# Nanobody mutations against a Rhodococcus DUF3263 protein

The target is a DUF3263 domain-containing protein from an unclassified Rhodococcus.

Target sequence (possibly a single domain): MLLKSDRAILDFALKWLPWGGGSDEDIMVGFGLSAVQFYSRLQAFLDSGARPQDLNETNVVELYRLCNSHLAQVRRLRK

Starting nanobody, numbered sequentially: DVQLVESGGGLVQAGGSLGLSCAASGTTISTADMGWYRQAPGKQREMVATSLSNGYTVYADSAKGRFTISRDNAKNTVYLQMNSLKPEDTAVYYCNYAVIGRGGRYEDYWGQGTQVTVSS

All structures and binding outcomes here come from computer prediction, and none has been measured experimentally.

## 1. Y106W

Y106, in the nanobody's CDR3, rests against target R65 and N68 and hydrogen-bonds to N68. With tryptophan there, predicted binding is much weaker than for the starting design, which remains the current lead. No reliable bound structure emerges. The larger ring may not fit, and it lacks tyrosine's hydroxyl.

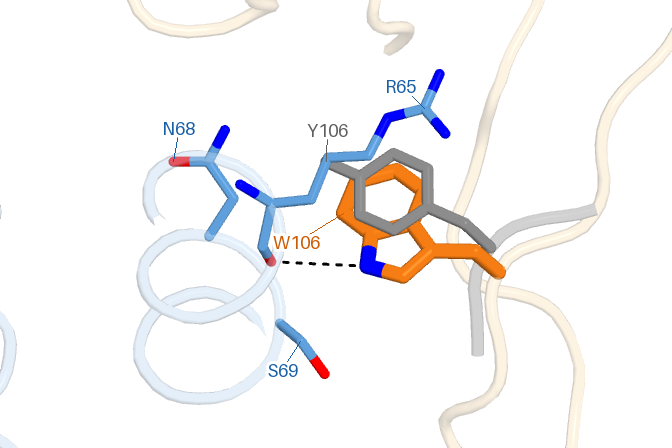
Y106W near target R65, N68 and S69, with the old side chain gray, the new one orange and target residues blue. Only one of the repeated predictions is pictured each time, with dashes for its possible hydrogen bonds; some don't hold up in repeat predictions, and the text doesn't count them.

## 2. N54S

N54 in CDR2 only grazes target Y64. Swapping it for serine leaves predicted binding about the same, so asparagine stays. Serine makes no consistent contact with the target, suggesting that this position contributes little.

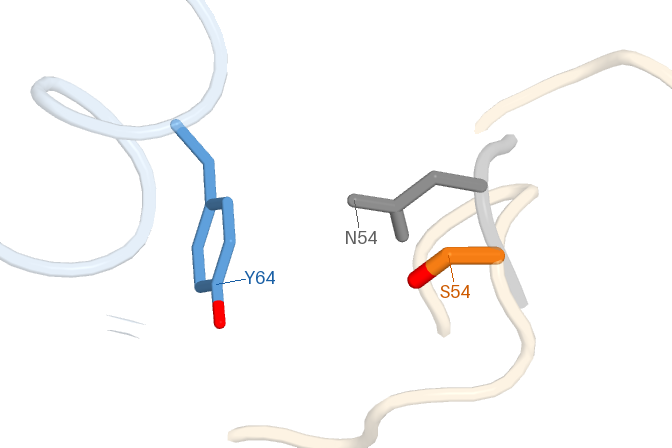
N54S beside target Y64.

## 3. G104M

G104 in CDR3 hydrogen-bonds through its backbone to target S69. Methionine makes predicted binding stronger, and this candidate becomes the current lead.

The backbone bond survives, while the new side chain lies against target A72, Q73 and R76. It probably covers helix surface that glycine left bare. Even polar residues such as glutamine and arginine have carbon stems that a hydrophobic group can rest on.

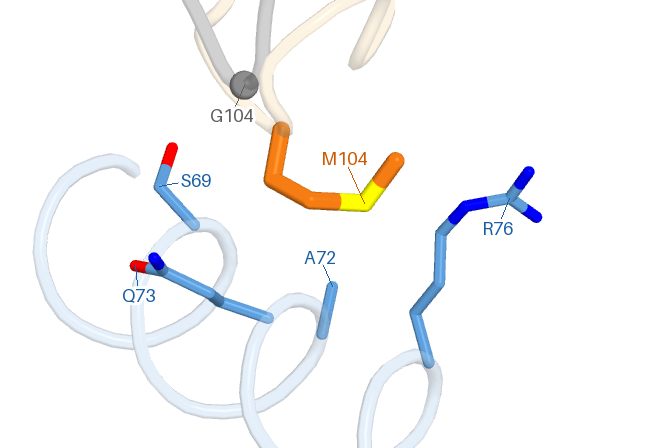
G104M with target S69, A72, Q73 and R76.

## 4. Y56R

In the current lead, CDR2 residue Y56 leans on target Y64. Predicted binding is stronger with arginine, so Y56R is carried forward alongside G104M.

R56 presses against target D47 and forms a salt bridge with it, which a neutral tyrosine cannot do. That charge pairing likely outweighs a loss elsewhere, where nanobody Y106 stops packing against target N68.

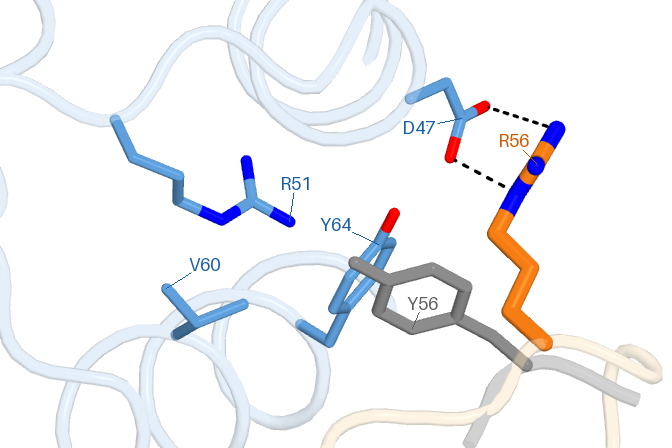
Y56R among target D47, R51, V60 and Y64.

## 5. M104H

M104 touches target A72, Q73 and R76, with its backbone bonded to S69. Histidine gives weaker predicted binding, and methionine is kept. H104 holds on to S69, Q73 and R76 but loses A72. A stiff, polar ring may follow this surface less well in the present lead.

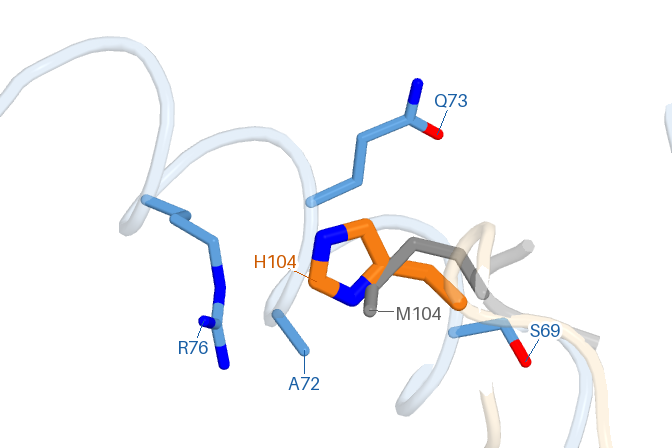
M104H against target S69, A72, Q73 and R76.

## 6. V58Y

V58 in CDR2 nestles against target E57, V60 and V61. Predicted binding turns much weaker with tyrosine, and the mutation is dropped.

Y58 keeps those neighbors and adds target Y64, but the surrounding interface shifts. Nanobody M47 moves from target E57 to T58, nanobody Y106 packs on N68 again, and nanobody D33 loses its salt bridge to R65. The bulky ring probably forces a poorer overall fit despite touching more of the target.

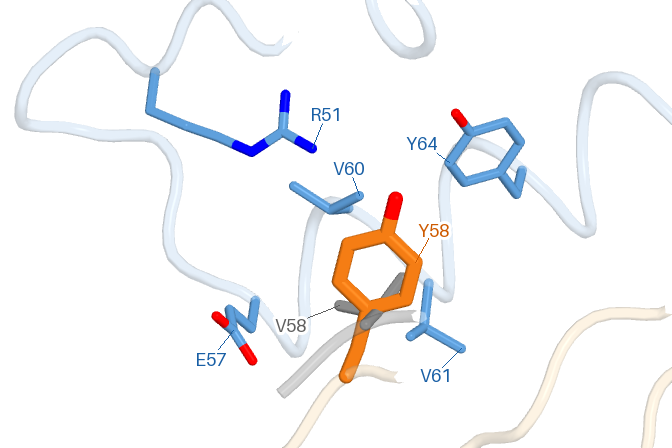
V58Y surrounded by target R51, E57, V60, V61 and Y64.

## 7. D33L

D33 in CDR1 sits against target R65 and forms a salt bridge with it. The leucine candidate has far weaker predicted binding and is set aside. Its placement on the target is too uncertain to interpret, but trading a carboxylate for a hydrocarbon next to arginine plausibly leaves that positive charge less well satisfied.

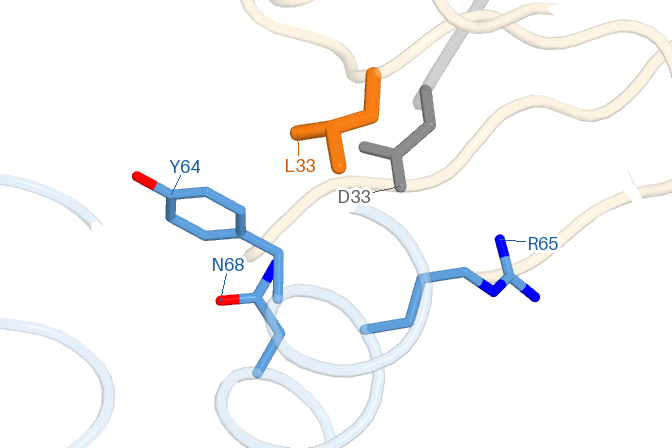
D33L near target Y64, R65 and N68.

## 8. Y106R

Y106 in CDR3 now lies against target R65 and hydrogen-bonds to N68. Arginine makes predicted binding much weaker, so the current lead stands.

No trustworthy complex is predicted. Repulsion from R65 is a possible cause, but neutral tryptophan also fared badly here. Together they suggest that the site depends on tyrosine's particular shape and hydrogen bonding.

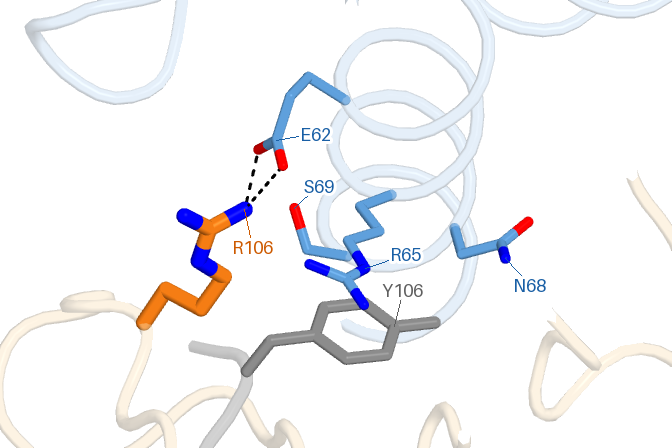
Y106R with target E62, R65, N68 and S69.

## 9. L52V

L52 in CDR2 contacts the ring of target Y64. With valine, predicted binding is far weaker, and leucine is retained. The nanobody no longer settles into a dependable position, perhaps because the shorter side chain cannot reach Y64 and leaves a gap.

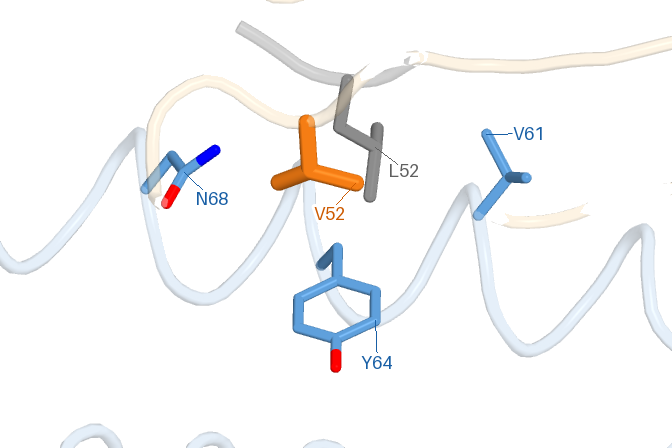
L52V facing target V61, Y64 and N68.

## 10. L52F

The same leucine, resting on target Y64, is now changed to phenylalanine. Predicted binding is stronger, and L52F joins G104M and Y56R in the current lead.

F52 spans target V61 and Y64. Nanobody M47 also picks up V61, and Y106 regains its packing on target N68, although the salt bridge from nanobody D33 to R65 disappears. Valine, leucine and phenylalanine rank in order of size, which suggests a hydrophobic patch that rewards fuller coverage.

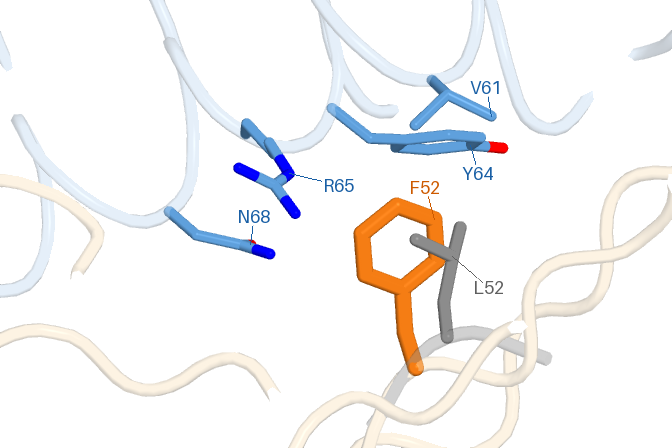
L52F with target V61, Y64, R65 and N68.

## 11. M104H

Histidine is tried at 104 again, now with F52 present and M104 lying along target A72, Q73 and R76. This time predicted binding is essentially unchanged, and methionine stays.

H104 again touches Q73 and R76 but misses A72, while nanobody F52 gains contact with target R65. Losing A72 is therefore not always costly. The effect seems to depend on the rest of the design, though the contacts don't clearly show why.

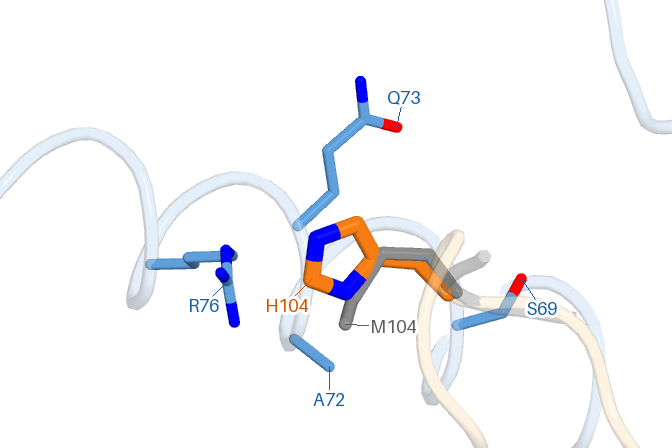
M104H alongside target S69, A72, Q73 and R76.

## 12. V58L

V58 in CDR2 is now tucked against target E57, V60, V61 and Y64. Leucine yields much weaker predicted binding and is not adopted.

L58 touches only V60. Nanobody framework residue K64 loses both its packing and its salt bridge with target E57, and Y106 stops packing on N68. Nanobody D61 gains a backbone hydrogen bond to E57, evidently too little to compensate. As with tyrosine, extra bulk seems to unseat the neighbors.

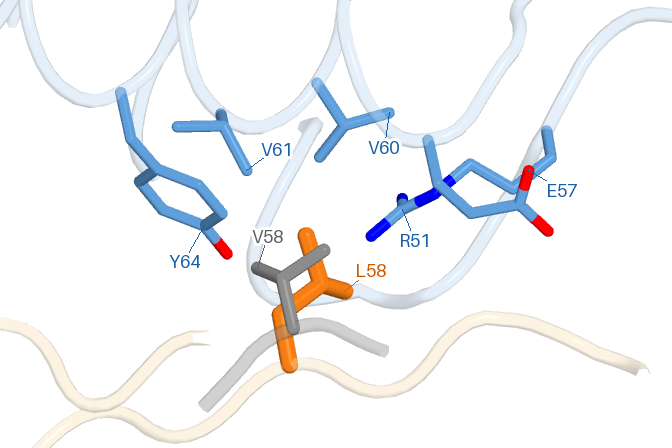
V58L among target R51, E57, V60, V61 and Y64.

## 13. D108S

D108 in CDR3 forms a salt bridge with target R65. Serine leaves predicted binding weaker, so aspartate is kept. S108 hardly reaches R65. Nanobody D33 resumes its own bridge to that arginine, but this apparently does not replace the charge lost at 108.

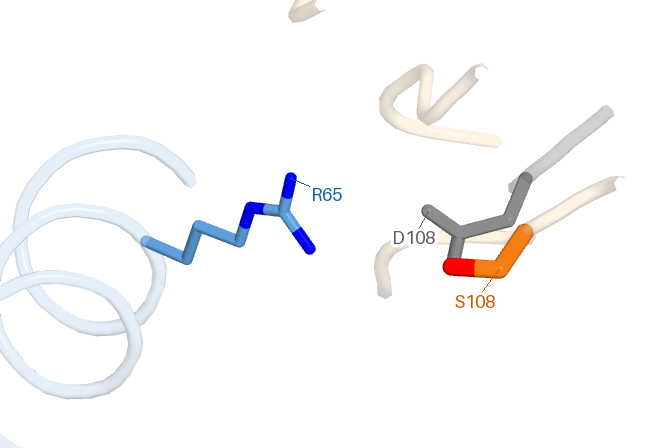
D108S next to target R65.

## 14. V58N

V58, in contact with target E57, V60, V61 and Y64, is changed to asparagine. The result is far weaker predicted binding, and valine remains.

N58 gives up that packing and hydrogen-bonds to target R51 instead. Asparagine is close to valine in size, so bulk cannot be the whole story at this position. The site appears to need a side chain that is both compact and nonpolar.

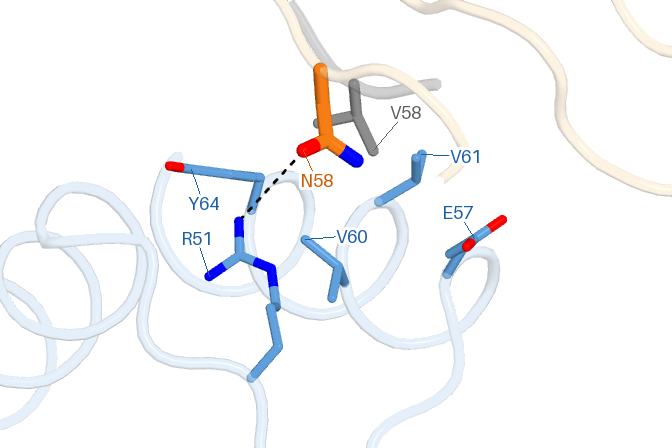
V58N with target R51, E57, V60, V61 and Y64.

## 15. D108R

This mutation reverses the charge of D108, the CDR3 partner of target R65. Predicted binding is weaker, and the current lead is unchanged.

R108 finds a salt bridge with target E62 but sits close to the equally positive R65. Nanobody D33 again bridges to R65, while R56 loses its packing on target D47. Since serine also weakened the prediction, the likely common cause is removal of the negative charge at 108.

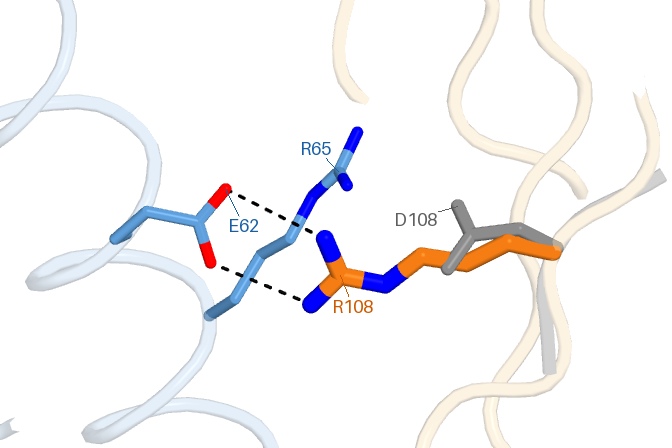
D108R with target E62 and R65.

## 16. R56K

R56 in CDR2 now touches target Q43, D47 and Y64, with a hydrogen bond to Q43 and a salt bridge to D47. Lysine makes no appreciable difference to predicted binding, so arginine stays.

K56 keeps the salt bridge and the packing on D47 and Y64, but lets go of Q43. A positive charge within reach of D47 seems to be what matters.

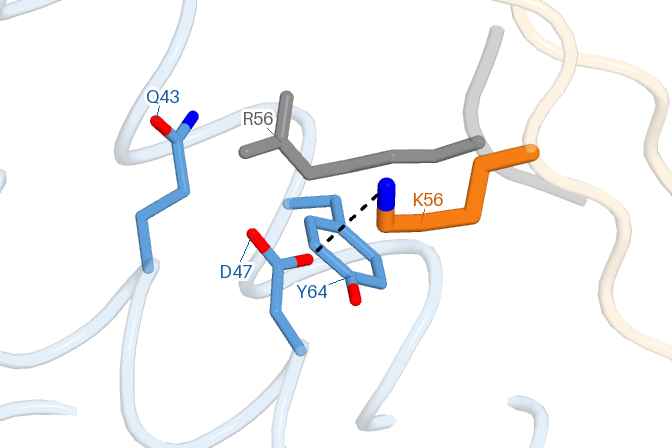
R56K near target Q43, D47 and Y64.

## 17. I100S

I100 in CDR3 rests on target N68 and S69. Predicted binding is weaker for the serine candidate, which is discarded.

S100 just brushes S69. Nanobody M104 slides from target A72 and R76 toward S69 and H70, and Y106 loses its hydrogen bond to N68, while nanobody N54 gains one there. Isoleucine's bulk probably both covers the helix and braces the rest of CDR3.

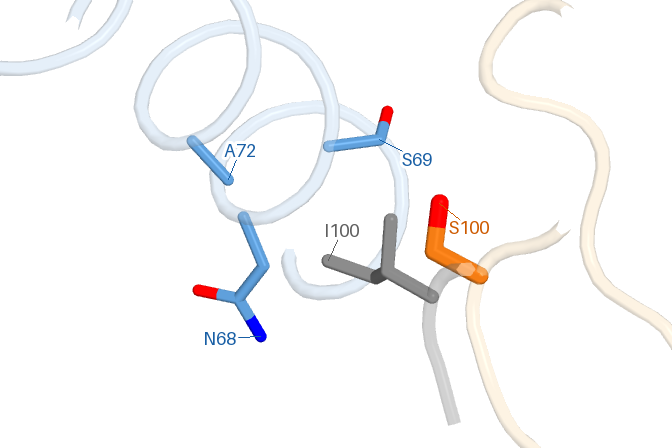
I100S against target N68, S69 and A72.

## 18. M104L

M104 in CDR3, lying against target A72, Q73 and R76, is changed to leucine. Predicted binding stays about level, and methionine is retained. Like histidine, L104 touches Q73 and R76 without A72, suggesting that this lead accepts several sizeable side chains here.

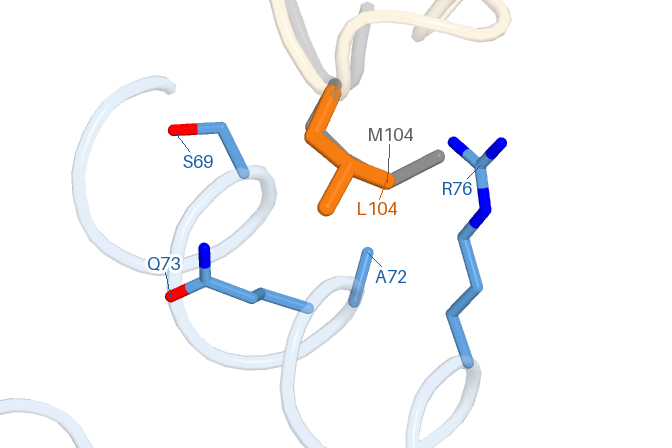
M104L with target S69, A72, Q73 and R76.

## What the target wants from a binder

The best design is candidate 10, carrying L52F+Y56R+G104M. Its predicted binding is much stronger than the starting nanobody's, with moderate confidence in the modelled interface.

Final sequence: DVQLVESGGGLVQAGGSLGLSCAASGTTISTADMGWYRQAPGKQREMVATSFSNGRTVYADSAKGRFTISRDNAKNTVYLQMNSLKPEDTAVYYCNYAVIGRGMRYEDYWGQGTQVTVSS

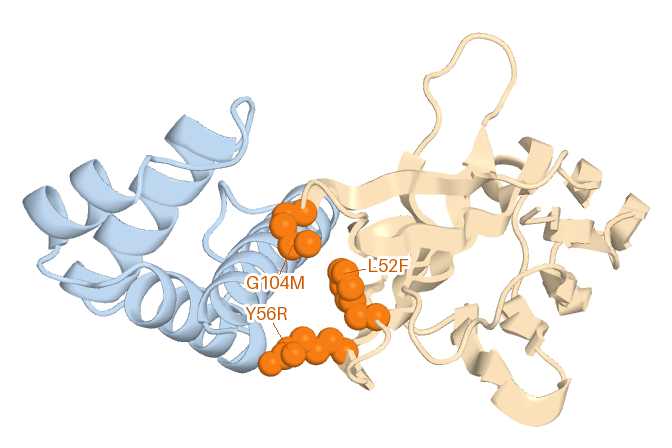
The final complex, with the target pale blue, the nanobody pale orange and side chains that differ from the start as orange spheres.

On the helical patch formed by target V60, V61 and Y64, the predictions favor closely fitted hydrophobic residues: phenylalanine at nanobody position 52 and compact valine at 58. Nanobody M47 and T50 also cover V61, and nanobody K64 pairs with target E57, though none of these was varied.

They also favor complementary charges, with arginine or lysine at nanobody position 56 for target D47, and aspartate at 108 for target R65. Nanobody D33 looks worth keeping too, although it was tested only before its salt bridge dropped out of the lead.

In CDR3, the preferred residues are tyrosine at 106 against target R65 and N68, isoleucine at 100 over N68 and S69, and a sizeable side chain at 104 against Q73 and R76. Methionine is the best supported there, with leucine comparable and histidine dependent on context.

The changes to avoid, going by these predictions, are shrinking nanobody residues 52 or 100, making 58 larger or polar, removing the acid at 33 or 108, and replacing Y106 with tryptophan or arginine.